# Substitutions in a minibinder against a Paenibacillus DUF4309 protein

The target is a DUF4309 domain-containing protein from Paenibacillus.

Target sequence: MNEDDREAMKTAEEARQEFNRRNYDVTGTFDPLHPTLMGIGIGTNADVVTQRFGEPTEKYLLPDEKEDAAVYSYPGFTIGIRDKKVLFVEVSTRSVSPGLNGLRLGDAKDDAIAKLGKPASETEFVVSYIADGAVLKLDLEPETNKIHSIKLFPEE

Starting binder: RRRYIYVRFTMLPDGRIRLRSYMSSVYLLSAEYDPDTNTVDAEMVDEHGRRYRATALLNEEAEAVPE

Computed backbone of the complex, before any changes:
Amino acid sequence: MNEDDREAMKTAEEARQEFNRRNYDVTGTFDPLHPTLMGIGIGTNADVVTQRFGEPTEKYLLPDEKEDAAVYSYPGFTIGIRDKKVLFVEVSTRSVSPGLNGLRLGDAKDDAIAKLGKPASETEFVVSYIADGAVLKLDLEPETNKIHSIKLFPEE
Amino acid sequence: RRRYIYVRFTMLPDGRIRLRSYMSSVYLLSAEYDPDTNTVDAEMVDEHGRRYRATALLNEEAEAVPE
Repeated sequence: MNEDDREAMKTAEEARQEFNRRNYDVTGTFDPLHPTLMGIGIGTNADVVTQRFGEPTEKYLLPDEKEDAAVYSYPGFTIGIRDKKVLFVEVSTRSVSPGLNGLRLGDAKDDAIAKLGKPASETEFVVSYIADGAVLKLDLEPETNKIHSIKLFPEE
Repeated sequence: RRRYIYVRFTMLPDGRIRLRSYMSSVYLLSAEYDPDTNTVDAEMVDEHGRRYRATALLNEEAEAVPE
């Protein structure tokens, strides 16, 4: 790879990160009484998702014996839909703010606990917060204790 | 009721395999990519220590099954 190719790759990455900030960033706090990720709560109508973020870059199905789920894929985050309602949210990029008190992927576990408070459970792989009807999970890289994925699931 | 665990494997620019999971948290223990078949064969673990396997085409969803 020559220098022109490296510079083009850097510029493309910078443009992508700026696009993500403009279109998807969520500012705000995590409220356990109204839990959200990307500003979206479990059970939110799917129309709200597309009104907020536009059409997903990809849609696909996850087959299930009882009821299929659709995945709305956006750059760096995904939203699962079943029966026209949000079933789960996942954030997998540092390039957007997910609306969690300034927390981002790549932050250290201890910083996340300082921002979100004492977790309900903590393992080498995940820090979990129980909320009203939902669980927020921060997936950890074991070697670095840094967050590499954030997920909001319905409570089991 | 059991939840189904769906996973997708992607390849990072440096050649490492990244696991994505849907509706469940599982964590990659090992992955082997076969370029002849474009498949990933992987072992994973959940937060409770339960182990799972999946064999999938790169960039396609697959079900992870308990060992």

Structures and outcomes here are computed, not measured: changes in binding reflect how a structure prediction model rates each variant's interface.

## Step 1: V45R

Problem: What happens when V45R puts a long, charged side chain on the binder's fourth strand?

Solution: Predicted binding is weaker, so the starting design remains the current lead. Val45 rests against target Phe125, whereas the arginine variant cannot be placed reliably. A compact, nonpolar group probably suits that aromatic ring better.

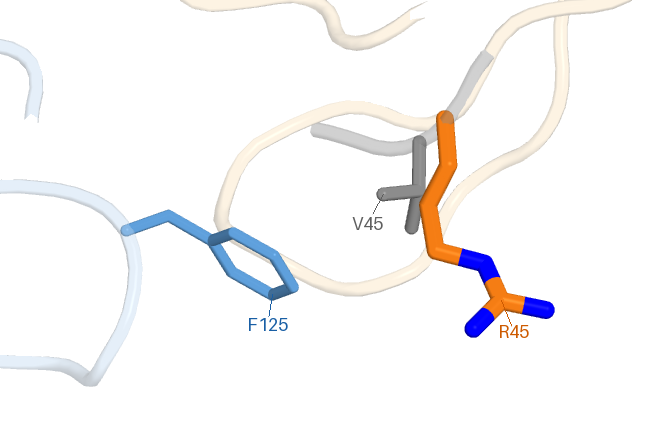
V45R beside target Phe125, with the old side chain gray, the new one orange and the target blue. Dashes in these pictures mark polar contacts in a single prediction; the text counts only contacts that most of the models share.

## Step 2: M23F

Problem: How does a binder loop respond when M23F exchanges flexible methionine for a rigid ring?

Solution: The variant scores about level with the current lead, and Met23 stays. Both side chains touch target Leu87 and Phe88, and phenylalanine also reaches Leu62 and Ala69. Losing the salt bridge from binder Arg3 to target Glu156 may offset that extra packing.

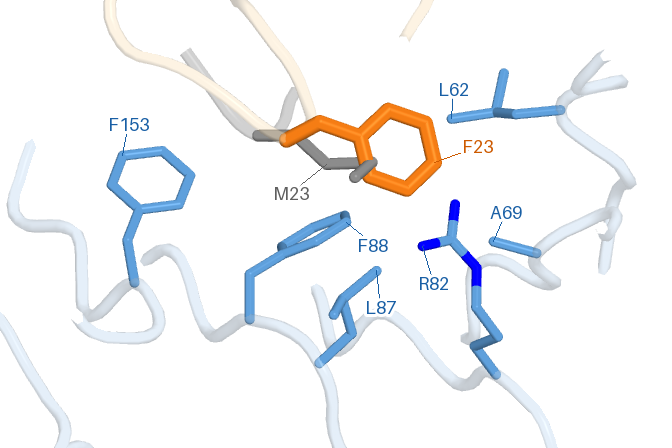
M23F among target Leu62, Ala69, Leu87 and Phe88.

## Step 3: Y27R

Problem: Y27R trades an aromatic ring for a positive charge on the binder's third strand. Which way does the prediction move?

Solution: Predicted binding is stronger, and Y27R is carried forward. Tyr27 lay against target Phe125, Val126 and Asp139; arginine keeps only Phe125. The benefit may arise elsewhere: binder Tyr4 and Arg8 gain hydrogen bonds to target Asp64 and Tyr60, respectively, and binder Met23 reaches target Phe153, although binder Arg3 loses its salt bridge.

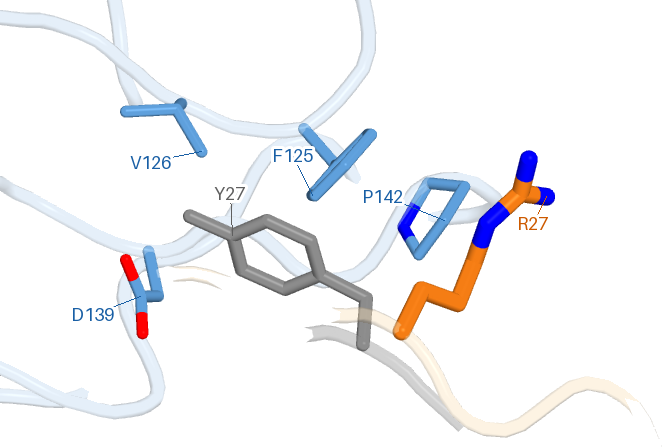
Y27R near target Phe125, Val126 and Asp139.

## Step 4: E61R

Problem: What does reversing a charge with E61R do in the loop near the binder's C-terminus?

Solution: It scores below the current lead and is dropped. Glu61 hydrogen-bonds to target Tyr60 and lies against both Tyr60 and Leu62. Arginine may fit this largely nonpolar patch poorly, but the model offers no dependable arrangement to inspect.

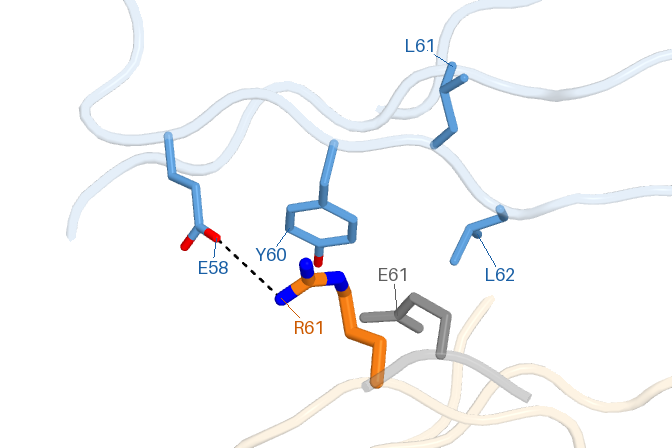
E61R near target Glu58, Tyr60 and Leu62.

## Step 5: Y4N, Y6L and D46Y

Problem: Y4N and Y6L replace two loop tyrosines, while D46Y adds one to the binder's fourth strand. How does the combination fare?

Solution: Predicted binding is far weaker, and none is kept. Both loop tyrosines hydrogen-bonded to target Asp64, and Tyr6 also covered target Leu62 and Pro63 and bonded to the proline's backbone. Binder Asp46 only grazed target Phe125. Losing Tyr6 is a plausible cause, but the variant's placement is uncertain and the substitutions cannot be separated.

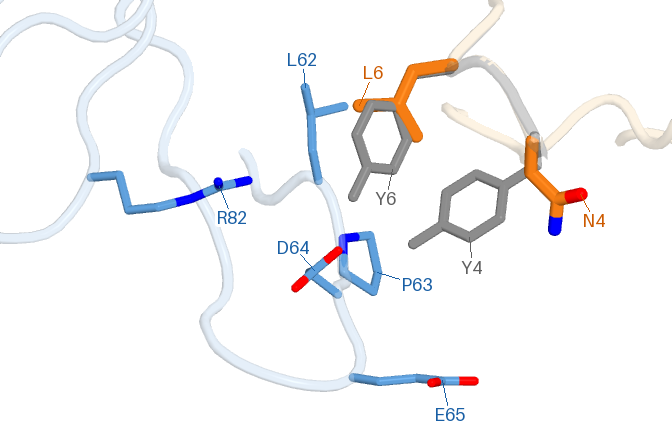
Y6L and Y4N laid onto the earlier design's pose, near target Leu62, Pro63 and Asp64.

## Step 6: R20K, M23F and E61V

Problem: What follows when R20K, on the binder's second strand, joins the loop substitutions M23F and E61V?

Solution: The trio scores below the current lead and is set aside. Lys20 preserves the salt bridge to target Glu90, while Phe23 gains target Leu62 and Gly80 but leaves Phe153. Hydrogen bonds disappear from binder positions 22 and 61 to target Tyr60, and from binder Ser21 to target Lys151. These losses may outweigh the gains, though no single substitution can be blamed.

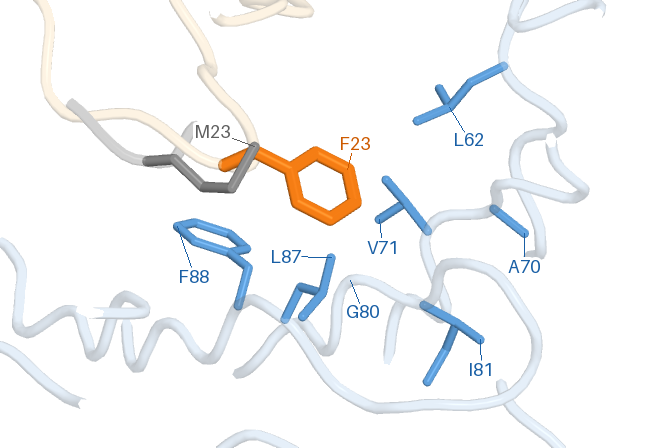
M23F among target Leu62, Gly80, Leu87 and Phe88.

## Step 7: E61V

Problem: How does E61V, placing a small hydrophobic residue in the binder's loop, behave alone?

Solution: It scores above the current lead and takes its place. Val61 meets target Pro63 instead of Tyr60 and Leu62, and binder positions 8, 22 and 61 lose their hydrogen bonds to target Tyr60. Since valine outranks both glutamate and arginine, this patch seems to prefer a nonpolar partner. The previous setback therefore presumably involved R20K, M23F or their interplay with valine.

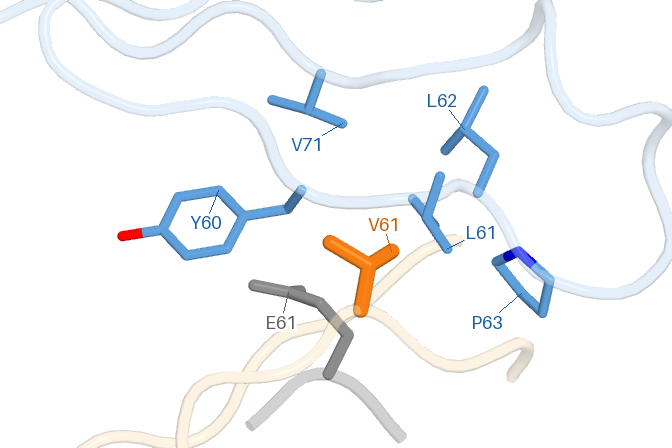
E61V beside target Tyr60, Leu62 and Pro63.

## Step 8: R8H, Y22L and R50H

Problem: R8H and R50H alter the binder's first and fifth strands, and Y22L alters a loop. What is their joint effect?

Solution: Predicted binding is weaker, leaving the current lead in place. His8 loses arginine's contact with target Tyr60, and Leu22 retains target Phe88 and Glu90 but misses Thr78. Binder position 50 has no lasting contact either way. Shorter reach at 8, 22 or both could explain the decline.

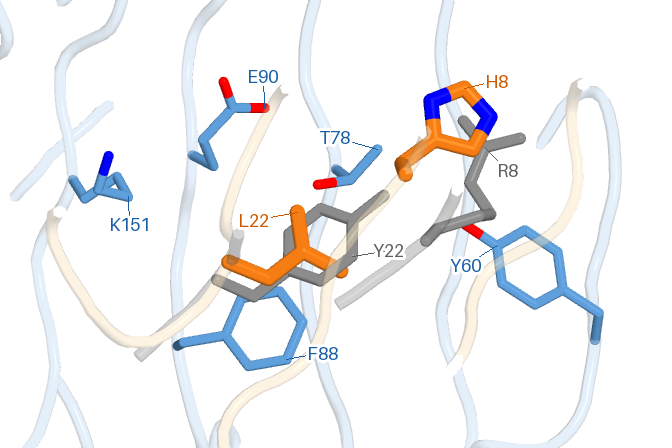
Y22L and R8H near target Tyr60, Thr78, Phe88 and Glu90.

## Step 9: E47N

Problem: Does it matter if E47N makes a binder loop residue shorter and neutral?

Solution: The variant scores below the current lead, so Glu47 stays. Asparagine still touches target Val126 but cannot form glutamate's salt bridge with target Lys137. With the other contacts unchanged, that charge pair is the likely difference.

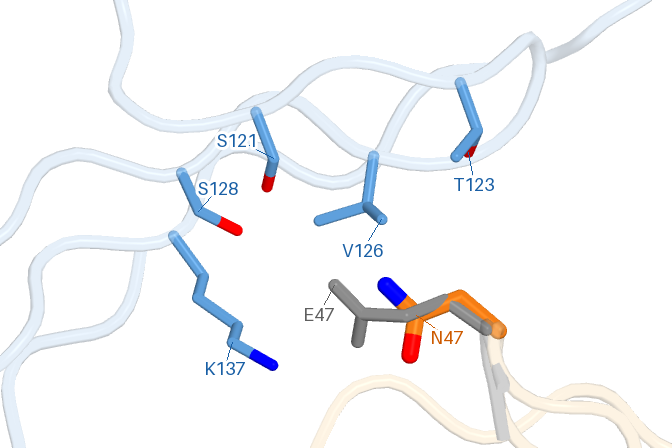
E47N beside target Val126 and Lys137.

## Step 10: S24T

Problem: What comes of adding a methyl group to a binder loop through S24T?

Solution: Predicted binding is stronger, and Thr24 is adopted. Ser24 had a backbone hydrogen bond with target Lys151, whereas threonine merely brushes Lys151 and Phe153. However, binder Met23 and Ser25 now hydrogen-bond to that lysine. The branched side chain may help by shaping the loop for its neighbours.

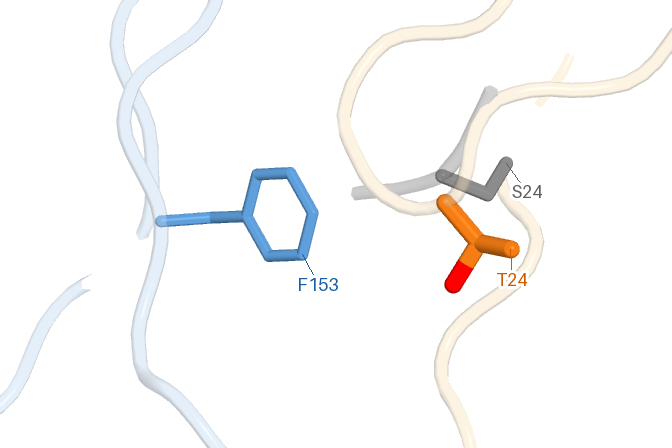
S24T beside target Phe153.

## Step 11: R8K

Problem: R8K changes the side chain but conserves the charge on the binder's first strand. What do you expect?

Solution: Predicted binding is essentially unchanged, and Arg8 is retained. Lysine gives up arginine's hydrogen bond and packing with target Tyr60, and binder Val61 leaves target Pro63. A new hydrogen bond from binder Arg20 to target Thr78 may compensate.

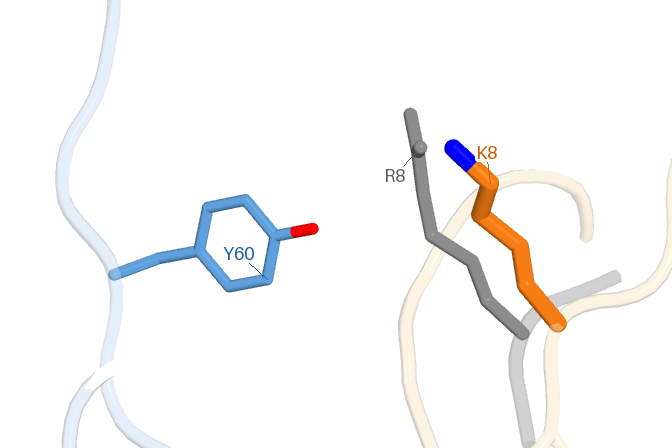
R8K beside target Tyr60.

## Step 12: R8V

Problem: What if R8V makes the same binder position small and nonpolar?

Solution: This scores below the current lead and is discarded. Valine loses target Tyr60, but lysine did so without penalty, suggesting that length or positive charge matters here. Binder Arg20 also loses its hydrogen bond to target Ser92, and binder Tyr22 its contact with target Thr78.

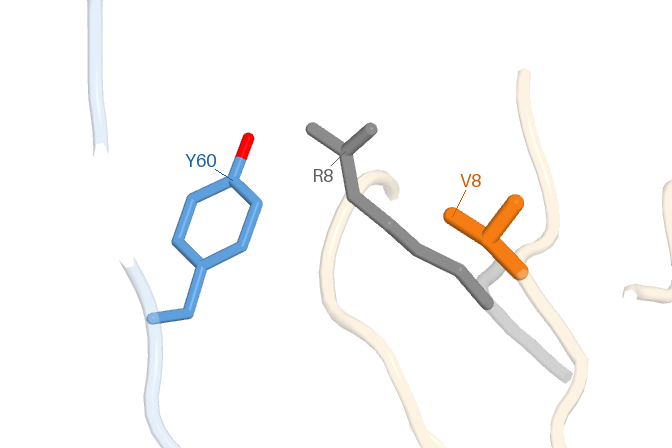
R8V beside target Tyr60.

## Step 13: R27Y

Problem: With Val61 and Thr24 now in the binder, what does R27Y do by returning tyrosine to the third strand?

Solution: Predicted binding is stronger, making this the current lead. Arginine's salt bridge to target Glu124 goes, but tyrosine lies against target Phe125, Glu141 and Pro142 and hydrogen-bonds to Glu141. The binder shifts, pairing its Arg8 with target Glu58 and its Tyr22 with target Tyr60. The contrast with step 3 suggests that the preferred residue depends on the surrounding design.

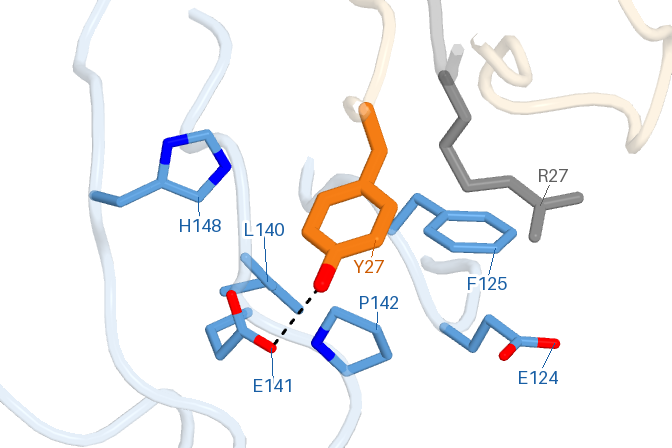
R27Y among target Glu124, Phe125, Glu141 and Pro142.

## Step 14: Y4R, R20N and V26L

Problem: How do the binder loop substitutions Y4R and V26L perform alongside R20N on the second strand?

Solution: Together they score above the current lead, and all are kept. Arg4 turns simple contact with target Glu65 into a salt bridge. Asn20 replaces a salt bridge to target Glu90 with a hydrogen bond, and binder Ser21 and Tyr22 gain backbone hydrogen bonds to that glutamate. Binder position 26, previously without a steady partner, just skims target His148. The polar network may help, but individual credit cannot be assigned.

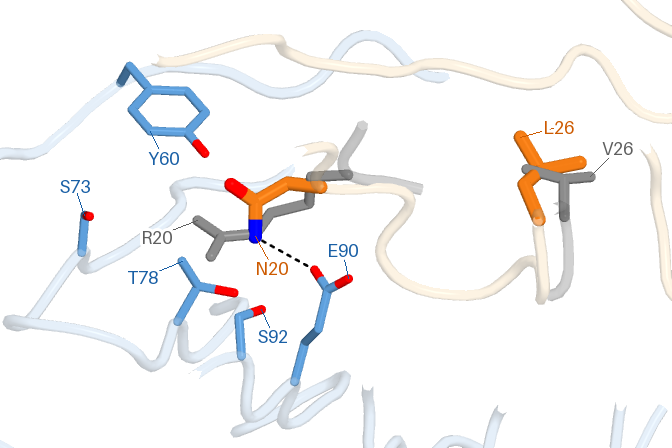
R20N and V26L with target Thr78, Glu90 and Ser92.

## Step 15: N20K

Problem: What happens when N20K returns a positive charge to the binder's second strand?

Solution: The two designs score about alike, so Asn20 remains. Lysine forms a salt bridge with target Glu90 and touches Thr78, but binder Ser21 loses its bonds to target Glu90 and Lys151. The exchange appears roughly even.

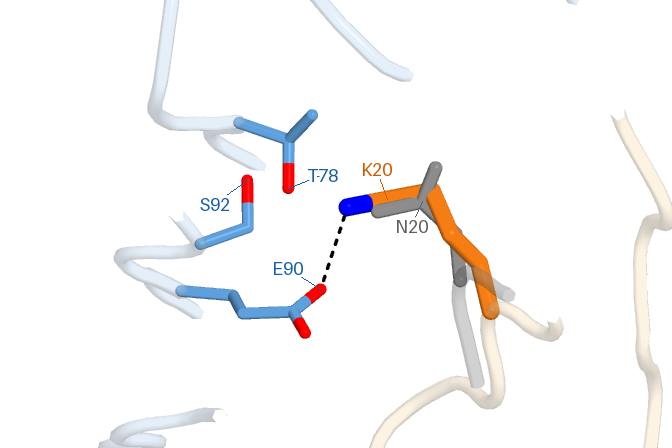
N20K near target Thr78, Glu90 and Ser92.

## Step 16: R4I

Problem: R4I swaps charge for a branched hydrocarbon near the binder's N-terminus. How does it compare?

Solution: Predicted binding holds about steady, and Arg4 stays. Isoleucine loses the salt bridge to target Glu65 and finds no stable partner, while binder Tyr6 gains a hydrogen bond to the backbone of target Pro63. This salt bridge seems dispensable.

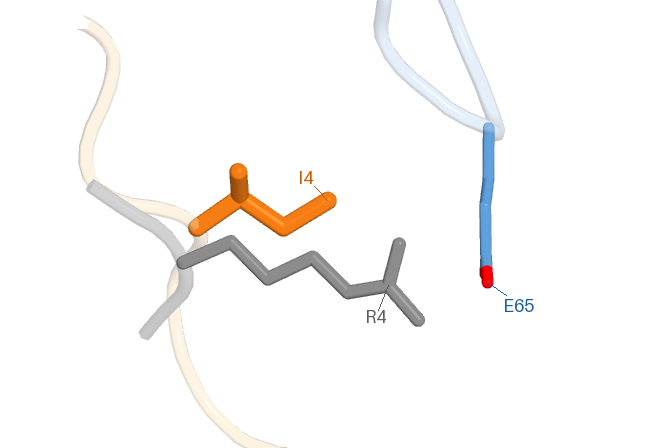
R4I beside target Glu65.

## Step 17: Y27R

Problem: How does Y27R fare on the third strand of the binder as it now stands?

Solution: It scores below the current lead, so tyrosine stays. Arginine keeps target Phe125 and Pro142 but loses the packing and hydrogen bond with Glu141. The salt bridge from binder Arg8 to target Glu58 also disappears, consistent with Tyr27 supporting the arrangement seen since step 13.

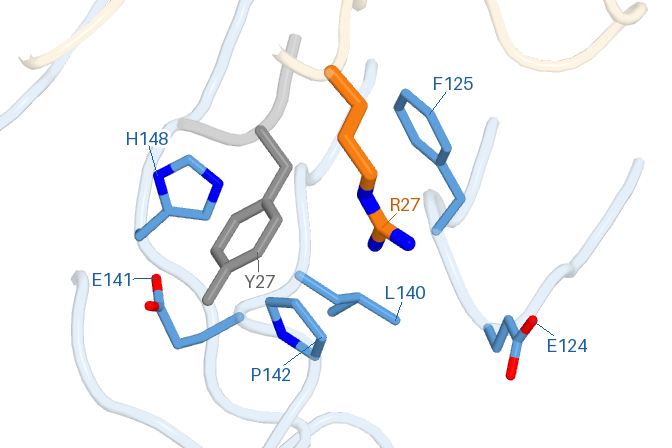
Y27R among target Phe125, Glu141 and Pro142.

## Step 18: M23F

Problem: What does M23F do now that the binder loop around it has changed?

Solution: Predicted binding is weaker, and Met23 is retained. Both residues touch target Leu87, Phe88 and Phe153, so the contacts do not explain the result. Methionine's flexibility may matter more here than in step 2.

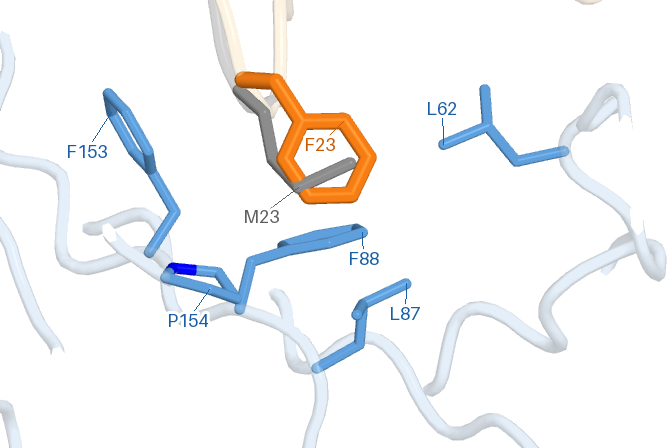
M23F among target Leu87, Phe88 and Phe153.

## Step 19: S21A

Problem: What is the effect of S21A, which removes a hydroxyl from the same binder loop?

Solution: Predicted binding is about the same, and the current lead stands. Serine's bonds to target Glu90 and Lys151 give way to a backbone hydrogen bond between Ala21 and that lysine. Binder Thr24 gains one too, perhaps making the hydroxyl unnecessary.

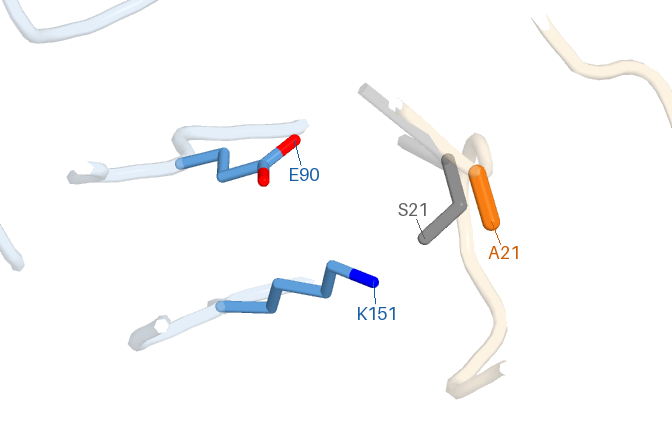
S21A near target Glu90 and Lys151.

## The resulting design

The best design overall comes from step 14. It carries Y4R, R20N, S24T, V26L and E61V, scores far above the start and has a confidently predicted interface.

Final binder: RRRRIYVRFTMLPDGRIRLNSYMTSLYLLSAEYDPDTNTVDAEMVDEHGRRYRATALLNEVAEAVPE

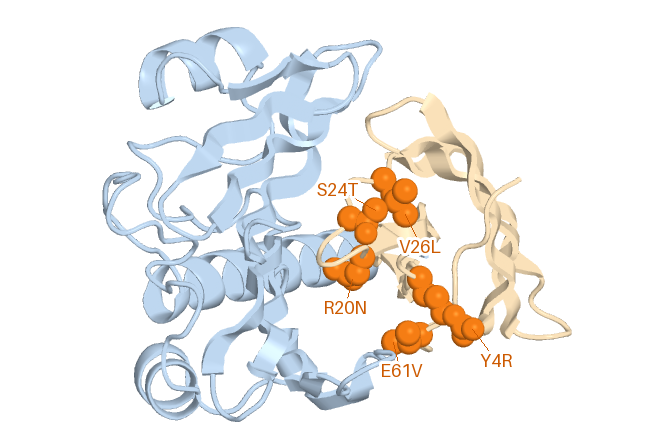
The final complex, with the target pale blue, the binder pale orange and side chains that differ from the start as orange spheres.

## What this target wants from a binder

The predictions favor nonpolar and aromatic cover for the target's Tyr60, Leu62, Pro63, Leu87, Phe88 and Phe153, supplied by binder Tyr6, Tyr22, a flexible Met23 and a small Val61. At target Phe125 they favor binder Val45 and, in the final arrangement, Tyr27, which also hydrogen-bonds to target Glu141.

Among polar contacts, they favor an acid at binder position 47 facing target Lys137, a long positive residue at binder position 8 near target Glu58 and Tyr60, and hydrogen bonds from binder residues 20 to 22 to target Glu90 and Lys151. Threonine is preferred to serine at binder position 24, while positions 4, 20 and 21 tolerate some variation.

In the binder, the predictions argue against arginine at 45 or 61, valine at 8, asparagine at 47 and, in the final setting, phenylalanine at 23 or arginine at 27. Replacing Tyr6 or Tyr22 with leucine also looks risky, although each was tested only alongside other substitutions.